A nanobody against an ANTAR domain-containing protein

Target, an ANTAR domain-containing protein from Enterobacterales: MNEESLMAVLNGLRVTIIHPDAQSCRALSASLSQLGCQATYCWPVPACPPANTDLVLLASEPHYHQRAKSLMAEPAMVKIPFIVMADCQSPAMFPLLLELKPAAILDKMINPFALIVQIIATMRLVRECNLSRLRAEQVGKNDKQKLAQAKGILMFEHGMDENTAYHFMRREAMNSRRSLSSTAEGVIRHQQRAFPE

Starting nanobody: QVQLQESGGGLVQAGGSLRLSCAASGRTSSLNNMGWFRQAPGKEREFVTAIGLKKGKPNYADSVKGRFTISRDNAKNTAYLQMNSLKPEDTAVYYCAGLRRLRYSPFDVKYYWGQGTQVTVSS

The site is a helical surface around target Phe156 and Glu157, together with loop residues 159 to 161 and 194 to 196. At the outset, binder Phe37, Phe47, Ala50, Ala97, Leu99 and Tyr111 surround Phe156. Numbering is sequential along each chain rather than by an antibody scheme, and every residue cited above 123 is the target's. All structures and binding effects here are computed, not measured. Each variant is built on and compared with the reference, the best design so far.

N59Y/L99F is predicted to weaken binding. In CDR2, Asn59 hydrogen-bonds to the backbone of Met155 and Met160, while Leu99 in CDR3 lies against Phe156 and Glu157. The variant finds no reliable pose. Tyrosine may be unable to replace the small amide, but both positions change together.

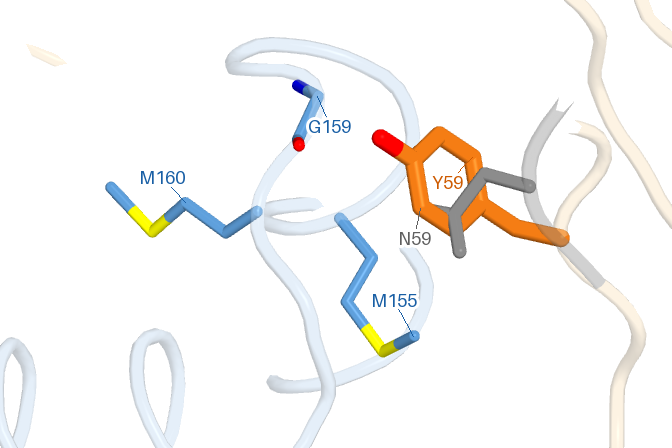
N59Y beside Met155, Gly159 and Met160, with the old side chain gray, the new one orange and target residues blue. Dashes in these pictures mark polar contacts in a single prediction; the text follows the consensus of the predictions, so the two can differ.

With N33R/V109L, predicted binding is greatly improved. Arg33 in CDR1 keeps the asparagine's hydrogen bond to the Phe156 backbone. In CDR3, leucine reaches farther than valine and rests on Glu157, which Val109 only grazes. Binder Lys110 picks up Phe195 as Arg45 releases it. The better fit at 109 may help, though neither substitution is isolated. This variant becomes the reference.

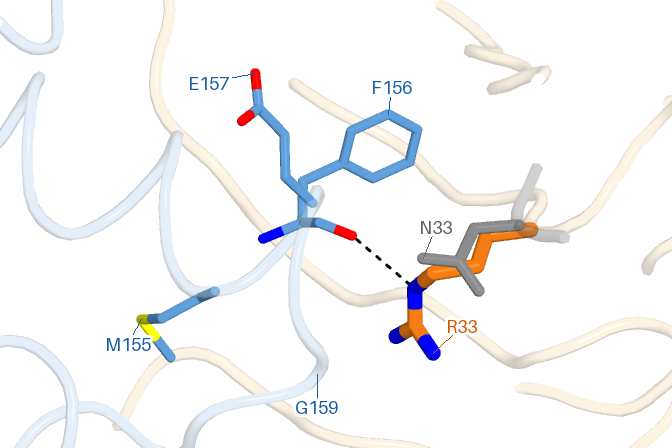
N33R with target residues Met155, Phe156, Glu157 and Gly159.

G35S/R100L is predicted to be severely damaging, and the model cannot place it reliably. Gly35 in CDR1 just brushes Phe156, as Arg100 in CDR3 does Glu197. Serine might crowd the space beside the ring, or the lost positive charge might matter.

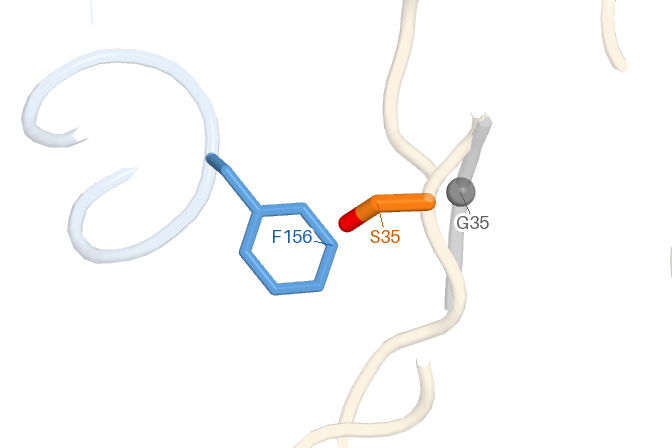
G35S near Phe156, with the variant laid onto the earlier design's pose.

L99F/Y111R is predicted to bind much more weakly. Phe99 keeps leucine's partners. Tyr111 in CDR3 covers Phe156, Glu157, Gln191 and Ala194 and hydrogen-bonds to Glu157, whereas arginine forms a salt bridge with Glu157 and packs only against Gln191. The charge pair apparently cannot make up for the broad aromatic surface.

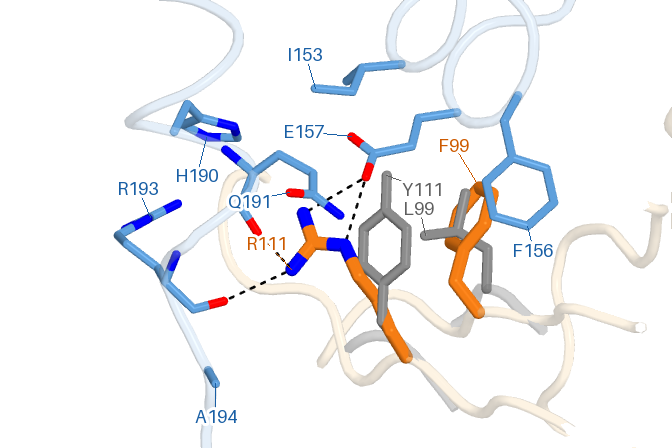
Y111R and L99F among Phe156, Glu157, Gln191 and Ala194.

The modelled interaction gets weaker with G98R/L99Y. CDR3 position 98 stays at the fringe of Phe156. Tyr99 preserves the packing and adds a hydrogen bond to the Glu157 backbone, but binder Arg101 loses its own bond there and Lys110 leaves Phe195. The new bond may merely displace an existing one.

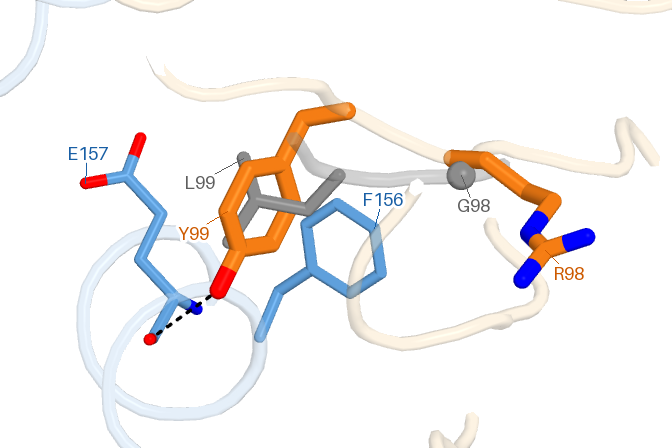
L99Y and G98R next to Phe156 and Glu157.

M34S/L99F leaves predicted binding essentially unchanged. CDR1 position 34 hardly reaches Phe156 with either side chain, and Phe99 again lies on Phe156 and Glu157. Phenylalanine thus seems acceptable at 99, which points to N59Y and Y111R as the likelier causes of the earlier losses.

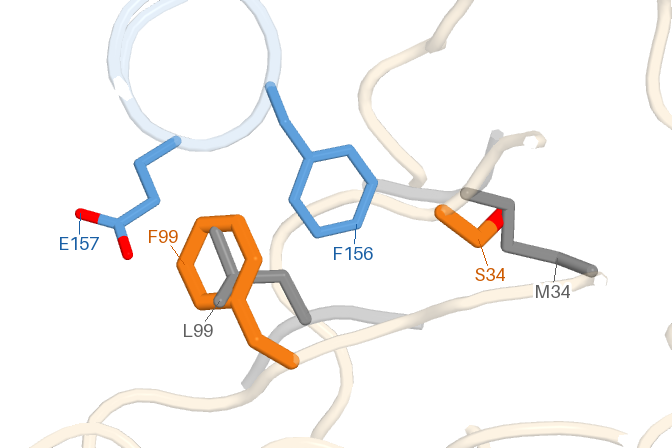
L99F and M34S next to Phe156 and Glu157.

R33A/K57S/R100Q is predicted to weaken binding sharply, leaving no dependable pose. Alanine cannot offer a side-chain hydrogen bond to the Phe156 backbone, while Lys57 in CDR2 and Arg100 have little contact to lose. The variant also sheds positive charge near an acidic site, so the cause is unclear.

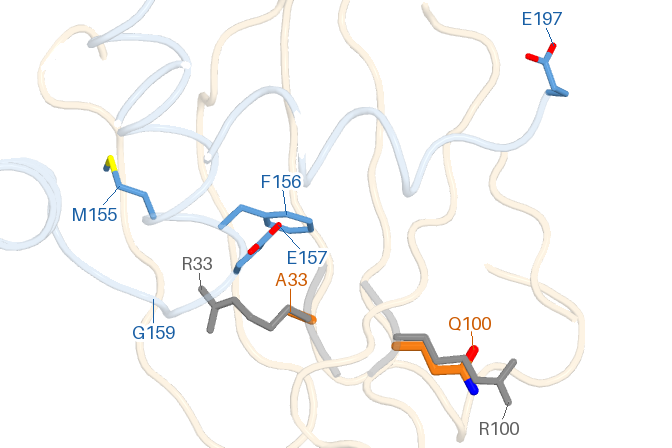
R33A and R100Q with target residues including Phe156, Glu157 and Glu197.

R33T/K57S/R100Q/F107W is predicted to be tolerated, with about the same binding. Thr33 packs against Phe156 in place of the hydrogen bond, and Ser57 and Gln100 make no lasting contact. In CDR3, Trp107 meets Phe168 but lacks the backbone bond from Phe107 to His190. Neither the bond at 33 nor the removed charges appear indispensable; threonine, tryptophan or both may account for the difference from the previous variant.

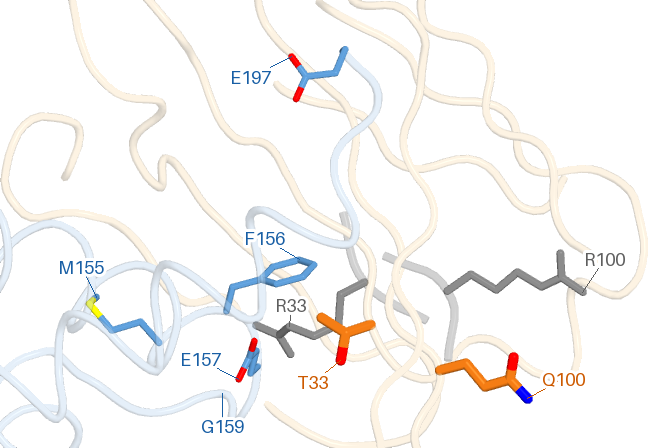
R33T and R100Q with target residues including Phe156, Glu157 and Glu197.

Predicted binding is reduced by A97I/L109Y. Ile97, at the base of CDR3, touches Phe156 as alanine does, and Tyr109 extends from Glu157 to His158. Binder Trp113 takes over Phe195 from Lys110. These contacts do not explain the loss, although the added bulk may fit poorly.

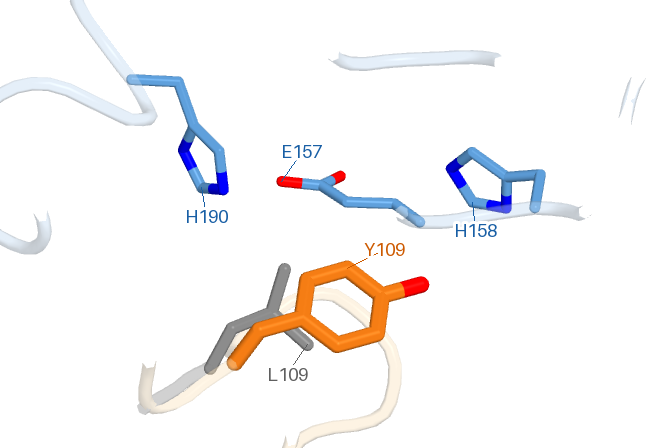
L109Y beside Glu157, His158 and His190.

N59S/Y111R is predicted to bind far more weakly and has no trustworthy pose. Serine may be too short to reach the backbone of Met155 and Met160, and arginine again removes the tyrosine ring that spans the site.

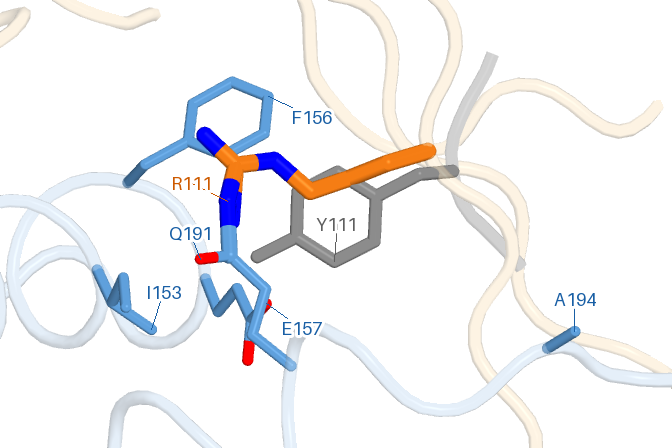
Y111R among Phe156, Glu157, Gln191 and Ala194.

For R33N/R103G/Y104G/L109V, the modelled interaction gets weaker. Asn33 still bonds to the Phe156 backbone, but Val109 largely withdraws from Glu157. CDR3 positions 103 and 104 stay off the target, though glycines could loosen the loop. The result fits a benefit from Arg33 and Leu109 without establishing it.

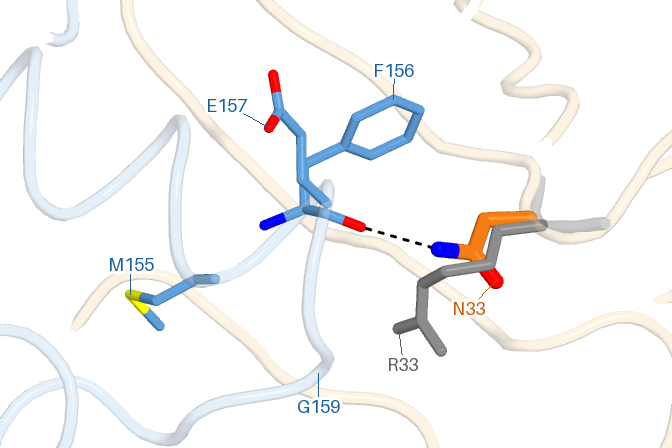
R33N with Met155, Phe156, Glu157 and Gly159.

R103S/P106M/F107W/K110R, all in CDR3, is predicted to strengthen binding. Met106 reaches His158 and Phe168, where proline has no steady contact. Trp107 retains the backbone bond to His190 and adds packing against Leu154, Phe168 and His190. Ser103 stays clear of the target, and Arg110 gives up both Phe195 and the lysine's salt bridge with Glu197. Fuller coverage of the hydrophobic patch plausibly outweighs that loss. All these substitutions enter the new reference.

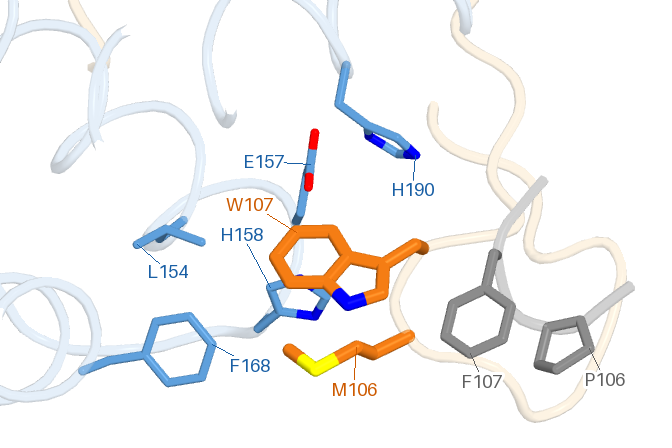
F107W and P106M beside Leu154, His158, Phe168 and His190.

A97K/L99M/R110K/Y111M is predicted to be highly damaging. Lys97 and Met99 keep their predecessors' partners, and Lys110 returns to Phe195. Met111, however, holds only Glu157, without tyrosine's wide packing or its hydrogen bonds to Glu157 and Ala194. The pose shifts, and Trp107 leaves Leu154 and Phe168. Losing tyrosine is a likely cause, though a charge beside Phe156 could also hurt.

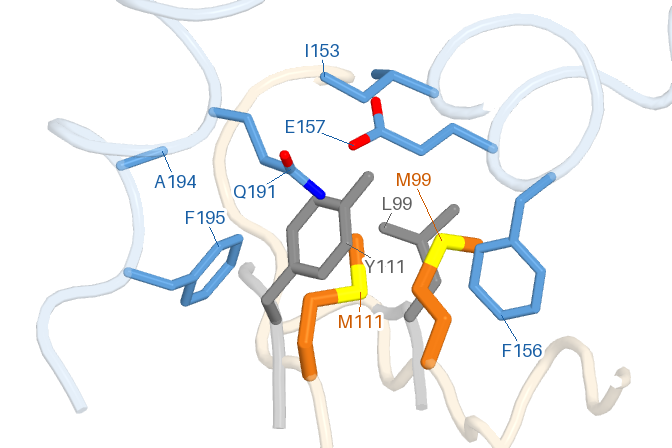
Y111M and L99M among Phe156, Glu157, Gln191, Ala194 and Phe195.

With G35H/N59L, predicted binding is greatly reduced and no convincing pose emerges. Histidine adds bulk close to Phe156, and leucine resembles asparagine in size but has no side-chain group to bond with the target backbone. Either could be responsible.

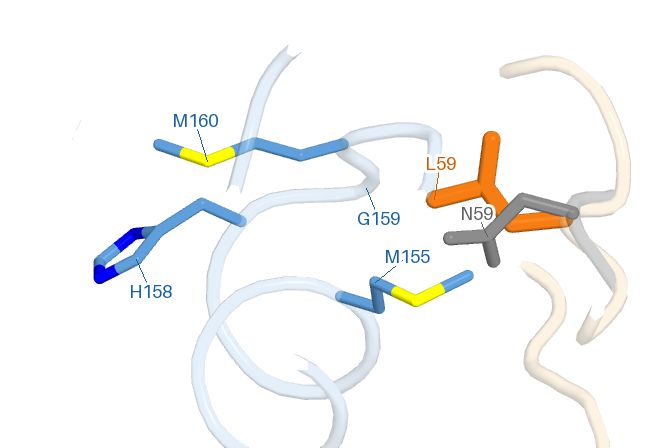
N59L near Met155, Gly159 and Met160, with the variant laid onto the earlier design's pose.

G98N/L99I is predicted to bind about as tightly as the reference. Asn98 remains marginal to Phe156, and Ile99 covers Phe156 and Glu157 as leucine does. Position 99 seems to accept several hydrophobic shapes.

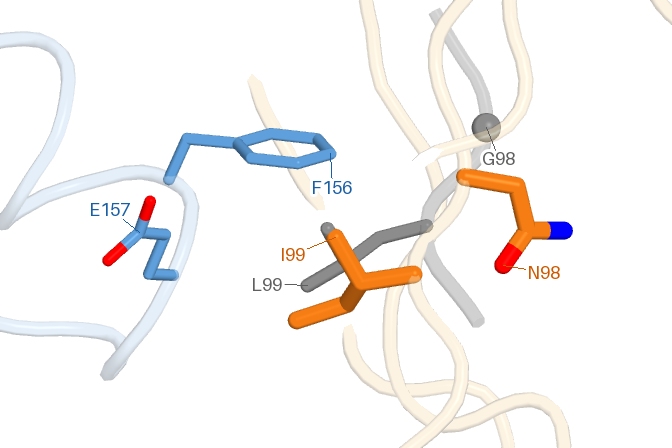
L99I and G98N next to Phe156 and Glu157.

S30I/P58K/R110H is predicted to bind more tightly. Positions 30 in CDR1 and 58 in CDR2 make no stable contact before or after. His110 settles against Phe195 and Pro196, whereas arginine only skims Ala194 and Pro196. Binder Lys57 and Asn59 gain hydrogen bonds to the Gly159 backbone, Asn59 drops its bond to Met155, and Arg101 bonds to His158. Both ring packing and an adjustment of CDR2 may contribute. This variant becomes the reference.

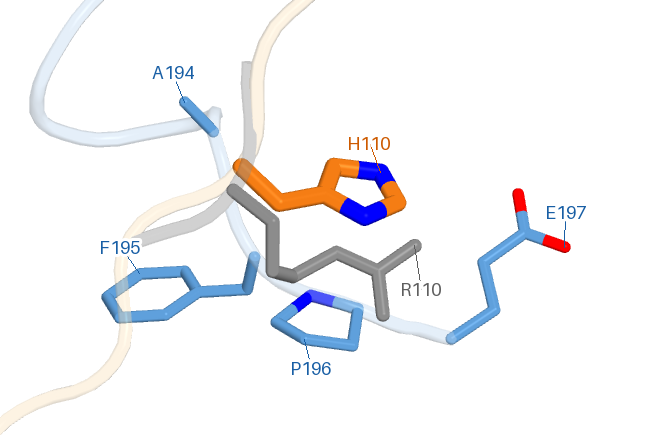
R110H beside Ala194, Phe195, Pro196 and Glu197.

That last variant is the best overall, with a confidently modelled interface and much stronger predicted binding than the start. It carries S30I/N33R/P58K/R103S/P106M/F107W/V109L/K110H.

Final nanobody: QVQLQESGGGLVQAGGSLRLSCAASGRTSILNRMGWFRQAPGKEREFVTAIGLKKGKKNYADSVKGRFTISRDNAKNTAYLQMNSLKPEDTAVYYCAGLRRLSYSMWDLHYYWGQGTQVTVSS

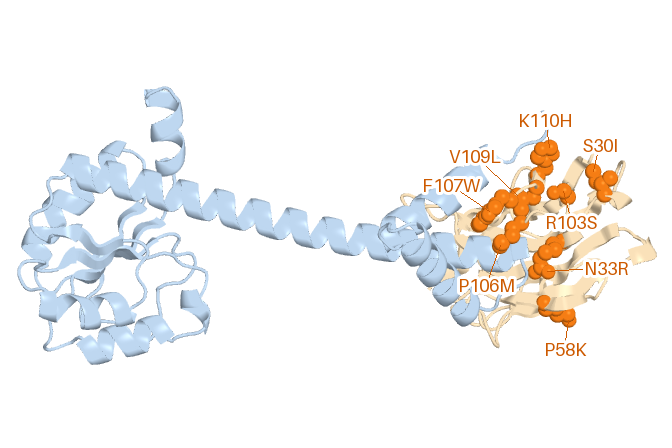
The final complex, with the target pale blue, the binder pale orange and side chains that differ from the start as orange spheres.

The predictions favor enclosing target Phe156 with binder Phe37, Phe47, Ala50, Ala97 and a hydrophobic residue at 99, with Tyr111 spanning from there to Ala194. They favor polar side chains that reach the target backbone, notably Asn59 and Arg101, and Arg33, although threonine can serve there in some company. Around this core, the preferred combination puts Met106 and Trp107 on the Phe168 patch, Leu109 on Glu157 and His110 on Phe195 and Pro196. They argue against replacing Tyr111, even for a salt bridge, changing Asn59, or enlarging Gly35 or Ala97, though each of these was tried only alongside other substitutions.